# Side-chain swaps in a minibinder against a MarR-family regulator

The surface this binder covers is mostly helical and largely polar. One helix offers a row of glutamine and asparagine side chains beside an arginine and an isoleucine. Another carries a cluster of arginines followed by a glutamate and a leucine, and a short loop completes the site. The target is a DNA-binding transcriptional regulator of the MarR family from Betaproteobacteria.

Target sequence: MQGFFRSYLSVYRPLIQALNQLLQPHELSYSLWQVMLYAQEHAHASLVEISQYYGIEKPGVTRRVQRLEELGYLSCVPGNDRREKSVALTEQGQRVYSECRVKITALEQGVTAGIDVRALEQTAAVFRQLLGNLK

Starting binder, 94 residues: SRELRRAARKIRRLIREFRRALRRGQENDAYDYFVDILWHVRKMRRDGGGGDARRAARILLRELLRLVLRNAREGNDYAFARFFIENAEAALRE

Predicted structure:
């Protein structure tokens, strides 16, 4: 299939731009949102875990965590490994997360409207296989 | 004032990081720095409480907008730049 990666890239940038647009009223970017999402889904989220999960170098994760702390959305919490900082959403961070989650879900529903769910599921399966082949 | 100059220096430092991210094609870093720049400009404008702070904010936002437009022109990538142009212009109107 010629142009498969080009097709993916043509969707990626407009999608990331749409996400950044809906997030910016909350002082967020998509990459800051990713850190909040991880912290919502994982207790005692460490910076190393976030780095490994998203493939973001440690200094970049540290900068994003520091920004989220400055905004009042994250705070330091006791972790399972004292050698690494762990973070959790604050009460304000949880409220902002919930507000953004609603908007992101609406965007997802709008973007996928009219697409056969079986085609979406197959596409996700292809991405999982591609990720496996890139290891 | 000393506080105003200090805030402006912080914002100019962020604009330099934003430029670096753009030149390196680090789009997610560019979005992060841009949102951070707008927050600090709005904070400086709010905290300054007067015409000097508003004038400094306009100068910095025009500098940011000029950078975004130059980068878009040089890379022929106005689709990517749309987010930055629209939000910098909105901040100028505040």

Every structure and effect described here comes from a computer prediction, not a measurement.

The binder's second helix lies across the target's loop and arginine cluster, while its fourth helix meets the row of amides. Each design is compared with the parent sequence, meaning the best one so far. Target residues are labelled as such, and all others belong to the binder.

## Design 1: p.Tyr31Phe + p.Asp77Ser

Tyr31, in the second helix, rests against target Ile16 and Asn20, and the loop residue Asp77 forms a salt bridge with target Arg13. Taken together, the swaps appear to disfavor predicted binding strongly, and neither is kept.

The model cannot place this binder reliably, so there are no new contacts to read. Losing the hydroxyl, the charge or both could be responsible.

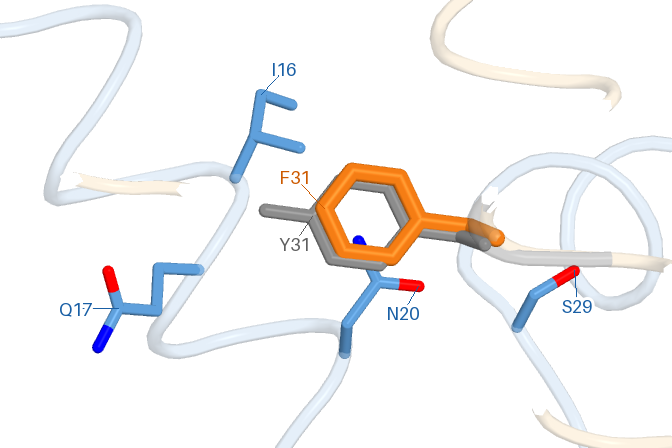
The p.Tyr31Phe swap near target Ile16 and Asn20, with the old side chain gray, the new one orange and target residues blue. Dashes in these pictures mark polar contacts in a single prediction; the description keeps to bonds found in a majority of the models.

## Design 2: p.Asp29Thr + p.Asn87Ser

Asp29, in the second helix, pairs with target Arg63 and Arg64, while Asn87, in the fourth, hydrogen-bonds to target Gln21 and Gln24. Per the model, binding moves sharply downward, so the parent sequence stays.

Thr29 only grazes target Arg64, and Ser87 has no lasting partner. Threonine cannot balance the arginines' charge, and serine is probably too short to reach the glutamines.

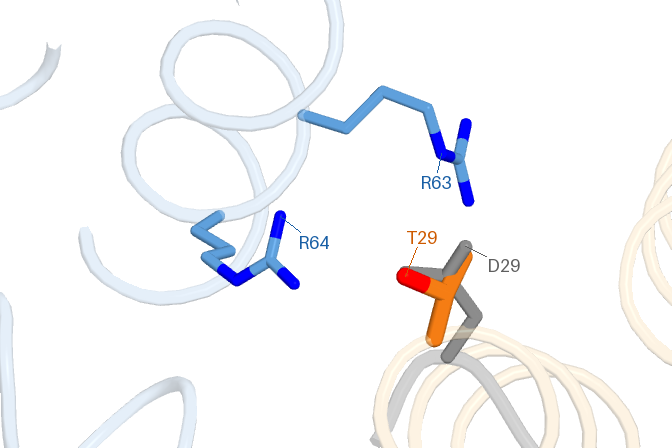
The p.Asp29Thr swap beside target Arg63 and Arg64.

## Design 3: p.Asp36Glu + p.Asp52Glu

Asp36, in the second helix, makes a salt bridge with target Arg67, whereas Asp52, in the third, has no steady target contact. Carrying both swaps, the binder forms a stronger predicted interaction and becomes the parent sequence.

Glu36 still lies against target Arg67, but loses the salt bridge and sits near the like-charged target Glu70. Glu52 gains no partner. These contacts do not explain the improvement.

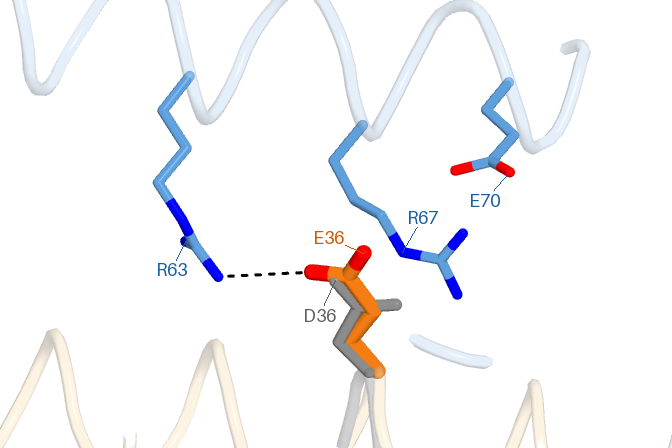
The p.Asp36Glu swap among target Arg63, Arg67 and Glu70.

## Design 4: p.Glu27Ala + p.Arg42Lys

In the second helix, binder Glu27 pairs with target Arg13, and Arg42 brushes target Gln24. For this variant, we'd expect binding to be much weaker than the parent sequence's, and it is dropped.

Ala27 scarcely reaches target Arg13, and Lys42 has no stable contact. Tyr31 also leaves target Ile16, and Phe80 leaves target Arg13. The lost salt bridge is the likelier cause, since it may hold the arginine in place for its neighbors.

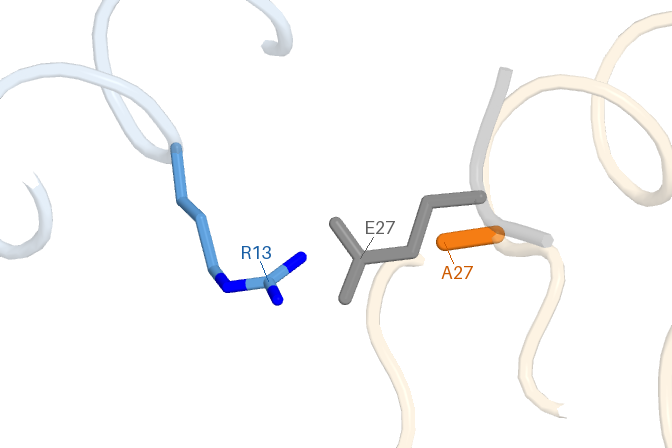
The p.Glu27Ala swap next to target Arg13.

## Design 5: p.Val35Thr + p.Glu36Asp

Val35, in the second helix, sits against the target's loop at Glu27 and Leu28, and Glu36 lies along target Arg67. With these swaps, the binder is predicted to bind far less readily, so the parent sequence stands.

Asp36 regains its salt bridge, but Thr35 loses the loop and Trp39 comes away from target Glu27 and Glu70. Threonine has valine's shape with a hydroxyl replacing a methyl, which may be costly to bury. The reversal at position 36 could also contribute.

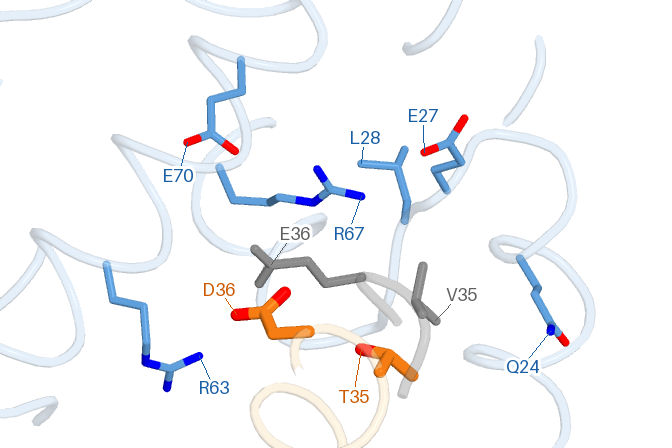
The p.Val35Thr + p.Glu36Asp swaps with target Glu27, Leu28, Arg67 and Glu70.

## Design 6: p.Arg42Thr + p.Phe83His

Arg42 skims target Gln24, while Phe83, in the fourth helix, spreads across target Gln17, Asn20, Gln21 and Gln24. The computed outcome is a greatly destabilized complex, and both swaps are discarded.

Neither new residue holds a contact. Val35 leaves target Leu28 while Lys10 and His40 reach target Glu70, suggesting that the binder shifts. Histidine's smaller, more polar ring probably covers the amide row poorly.

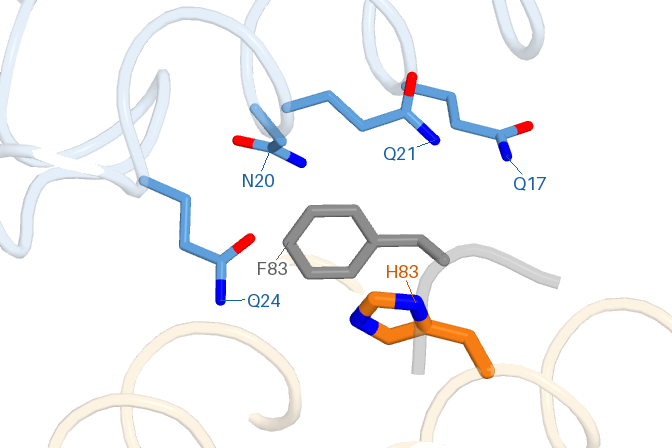
The p.Phe83His swap facing target Gln17, Asn20, Gln21 and Gln24.

## Design 7: p.Phe80Gln + p.Phe83Asn

Phe80 leans on target Arg13, one helical turn from where Phe83 covers the amide row. As a pair, these swaps appear to disfavor modelled binding heavily and are not kept.

Gln80 only brushes target Gln17, Asn83 has no steady partner, and Asp77 loses its salt bridge to target Arg13. A polar surface need not prefer polar partners: broad rings can pack against the methylenes and flat end groups of arginine and glutamine, which may be their role here.

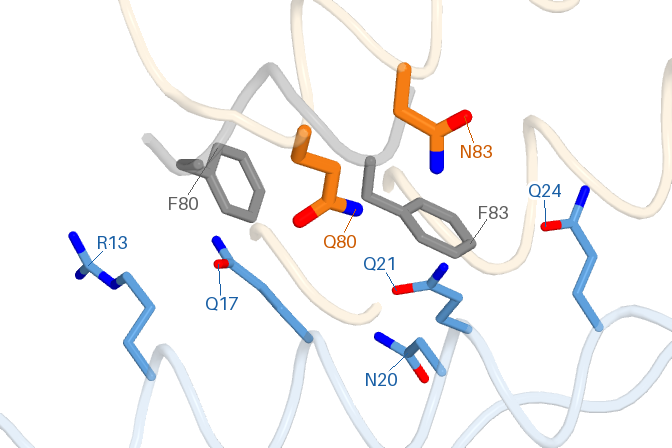
The p.Phe80Gln + p.Phe83Asn swaps with target Arg13, Gln17, Asn20, Gln21 and Gln24.

## Design 8: p.Glu27Asp + p.Glu36Gln

Binder Glu27 pairs with target Arg13, and Glu36 touches target Arg67 near target Glu70. Per the model, binding falls steeply relative to the parent sequence, which is retained.

Asp27 keeps the salt bridge and Gln36 keeps the packing, although Trp39 loses touch with target Glu70. Such small changes hardly explain the drop. Possibly a negative charge at position 36 helps near the arginine cluster even without a direct salt bridge.

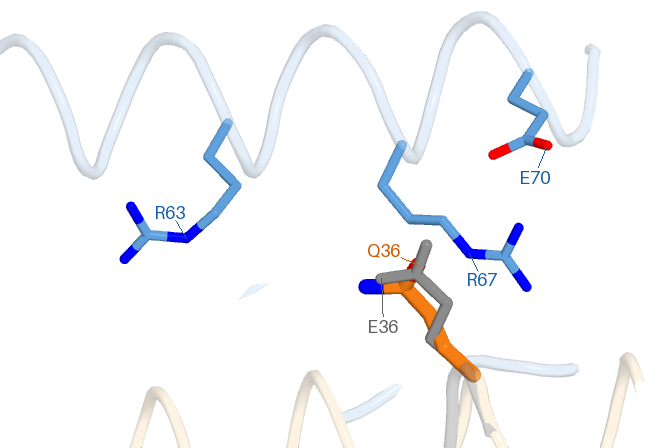
The p.Glu36Gln swap among target Arg63, Arg67 and Glu70.

## Design 9: p.Tyr33Val + p.Phe83Glu

Tyr33, in the second helix, both packs against and hydrogen-bonds to target Arg63, and Phe83 covers the amide row. Carrying these swaps, the binder forms a far weaker predicted interaction than the parent sequence and is set aside.

No dependable arrangement of the complex emerges. Removing an aromatic ring from each contacting helix plausibly costs too much packing, though the two effects cannot be separated.

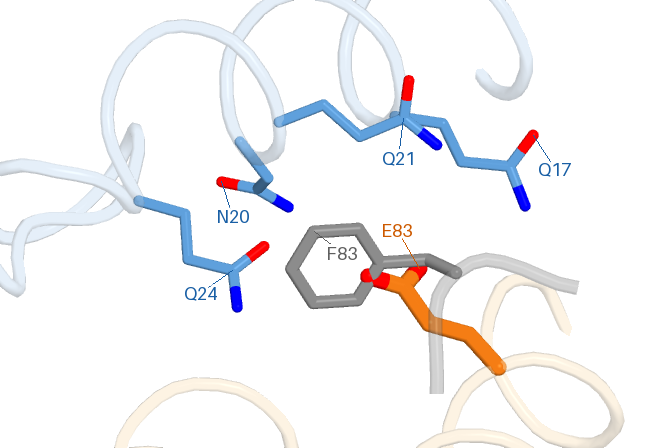
The p.Phe83Glu swap with target Gln17, Asn20, Gln21 and Gln24.

## Design 10: p.Tyr31Gln + p.Asp32Glu

Tyr31 rests on target Ile16 and Asn20. Its neighbor Asp32 hydrogen-bonds to target Ser29 and Ser31 and pairs with target Arg63 and Arg64. Here we'd expect much weaker binding, and the parent sequence stays.

Gln31 hydrogen-bonds to target Asn20 but misses the isoleucine, while Glu32 keeps the arginines and loses the serines. Aspartate's exact reach may therefore matter alongside its charge, and the missing ring may add to the loss.

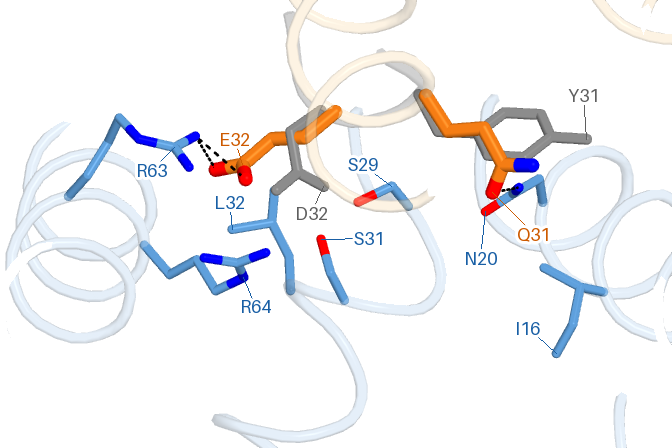
The p.Tyr31Gln + p.Asp32Glu swaps with target Ile16, Asn20, Ser29, Ser31, Arg63 and Arg64.

## Design 11: p.Ala79Leu + p.Asn87Ser

In the fourth helix, Ala79 makes a backbone hydrogen bond to target Gln17, and Asn87 bonds to target Gln21 and Gln24. The modelled binder now binds much less readily, so neither swap is kept.

Leu79 adds packing against target Arg13 and Gln17, but Ser87 loses its partners, and Asp32 loses its salt bridge to target Arg64. Ser87 also appears in design 2, which casts suspicion on it, although the bulkier leucine may displace the binder too.

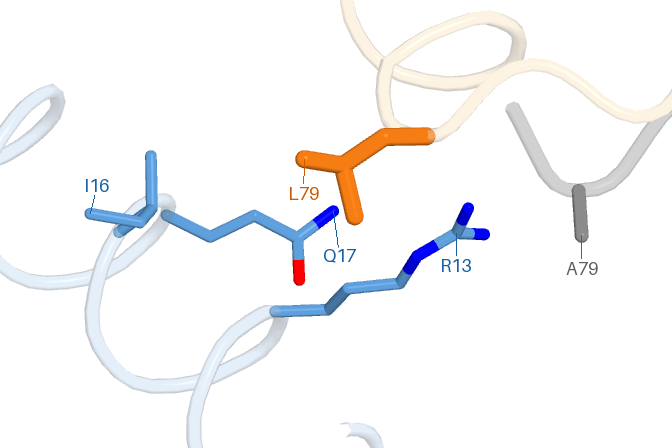
The p.Ala79Leu swap near target Arg13, Ile16 and Gln17, with the old binder laid onto the new pose.

## Design 12: p.Gln26Arg + p.Gly75Thr

Gln26 lies in a loop and Gly75 in the third helix, neither in steady contact with the target. The predicted outcome is a more stable complex, and this design becomes the parent sequence.

Neither new residue engages the target, and Tyr31 even loses target Ile16. The contacts offer no explanation, though an effect on the binder's own shape is possible.

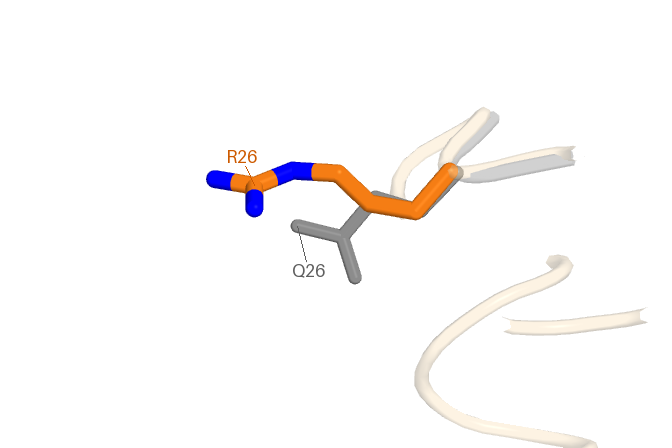
The p.Gln26Arg swap, with no target residue close enough to draw.

## Design 13: p.Glu27Asp + p.Asn71His

Binder Glu27 pairs with target Arg13, while Asn71, in the third helix, has no regular target partner. Together, the swaps appear binding-neutral in the prediction, and the parent sequence is unchanged.

Asp27 only just reaches target Arg13, and His71 stays out of contact. The shorter acid seems tolerable, perhaps because its charge still attracts the arginine. That points toward Gln36 as the difficulty in design 8.

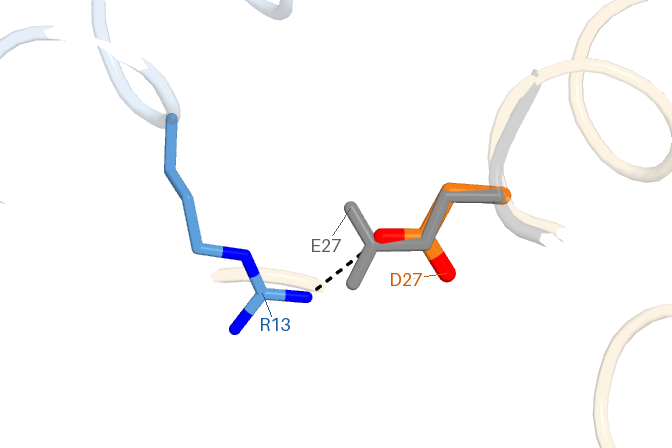
The p.Glu27Asp swap next to target Arg13.

## Design 14: p.Tyr31Glu + p.Ile37Val + p.His40Arg + p.Ala90Lys

Tyr31 lies against target Asn20, and His40, further along the second helix, grazes target Arg67 and Glu70. Ile37 and Ala90 make no steady target contact. Per the model, binding moves downward, and the design is dropped.

Glu31 hydrogen-bonds to target Asn20 without packing against it. Arg40 forms a salt bridge with target Glu70, close to the like-charged target Arg67, while Val37 and Lys90 find no partners. Losing the ring at position 31 is a plausible cost, though it is not isolated.

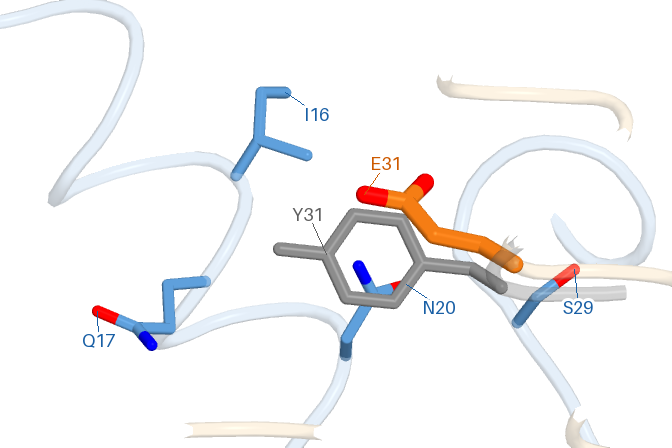
The p.Tyr31Glu swap near target Ile16, Gln17, Asn20 and Ser29.

## Design 15: p.Phe18Val + p.Glu27Asp + p.His40Arg + p.Glu89Gln

Binder Glu27 pairs with target Arg13, and His40 lightly touches target Arg67 and Glu70. Phe18, in the first helix, and Glu89, in the fourth, lack steady target contacts. Carrying these swaps, the binder forms a stronger predicted interaction and becomes the parent sequence.

Asp27 holds the salt bridge, and Arg40 again pairs with target Glu70 despite the nearby target Arg67. Tyr31 regains target Ile16 and Phe83 adds a backbone hydrogen bond to target Gln17, while Val18 and Gln89 remain uninvolved. The Arg40 salt bridge may help, with other swaps outweighing it in design 14, but no single swap can take the credit.

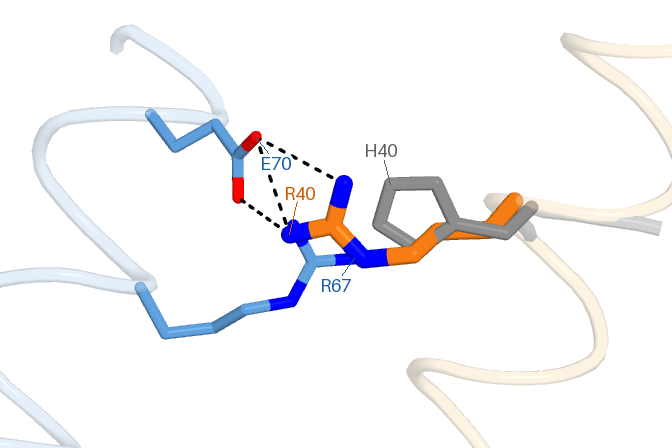
The p.His40Arg swap beside target Arg67 and Glu70.

## Design 16: p.Ile15Met + p.Glu36Asp + p.Ala81Gly + p.Phe83Tyr

Glu36 lies along target Arg67 and Phe83 covers the amide row, while Ile15 and Ala81 have no lasting target contacts. For this variant, we'd expect binding on par with the parent sequence's, so the parent stays.

Asp36 restores the salt bridge to target Arg67, Asn87 loses its bond to target Gln24, and Met15 and Gly81 gain no partners. Tyr83 covers the same residues as phenylalanine, though without the backbone hydrogen bond. This suggests that a six-membered aromatic ring is the useful feature there.

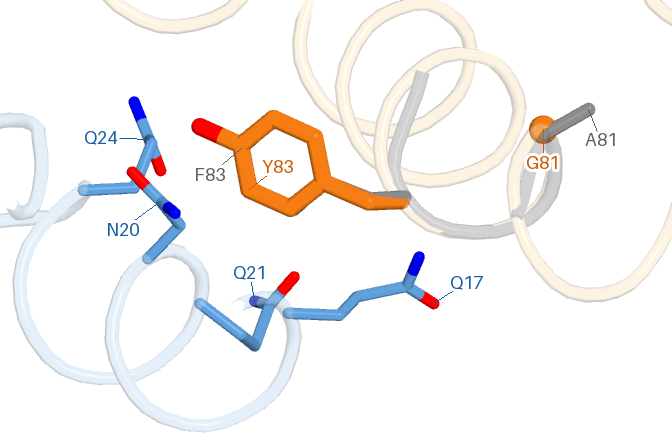
The p.Ala81Gly + p.Phe83Tyr swaps with target Gln17, Asn20, Gln21 and Gln24.

## The resulting binder

Design 15 is the best overall, with predicted binding far stronger than the starting binder's. It carries p.Phe18Val + p.Gln26Arg + p.Glu27Asp + p.Asp36Glu + p.His40Arg + p.Asp52Glu + p.Gly75Thr + p.Glu89Gln, and its interface is modelled with confidence.

Final sequence: SRELRRAARKIRRLIREVRRALRRGRDNDAYDYFVEILWRVRKMRRDGGGGEARRAARILLRELLRLVLRNARETNDYAFARFFIENAQAALRE

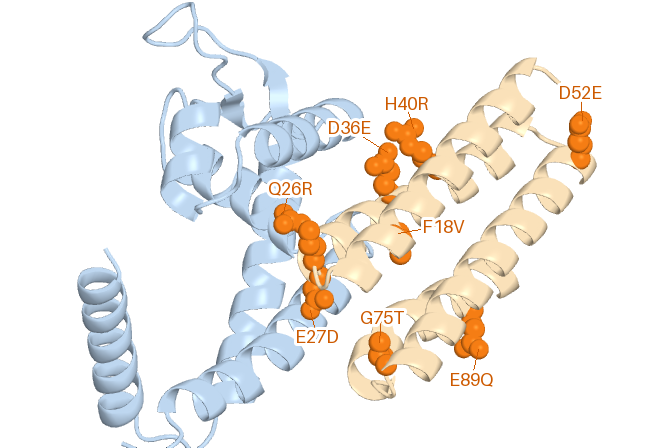
The whole final complex, with the target pale blue, the binder pale orange and side chains that differ from the start as orange spheres.

## What this target wants from a binder

The predictions favor acids facing the target's arginines: aspartate or glutamate at position 27 and Asp77 for target Arg13, Asp29 and Asp32 around target Arg63 and Arg64, and either acid at position 36 beside target Arg67. Asp32 also has the right reach for target Ser29 and Ser31. Where the surface turns negative at target Glu70, Arg40 supplies the opposite charge.

They also favor broad or nonpolar side chains on this polar surface. Phenylalanine or tyrosine at position 83 covers the amide row, Phe80 meets target Arg13, Tyr31 meets target Ile16 and Asn20, and Tyr33 meets target Arg63. Val35 and Trp39 cover the target's loop and adjoining helix, while Asn87 hydrogen-bonds to target Gln21 and Gln24.

The predictions argue against neutralizing the interface acids, trading rings for smaller polar groups, making position 35 polar or shortening Asn87. Because every design combines swaps, and some gains have no visible cause at the interface, each of these preferences remains an inference.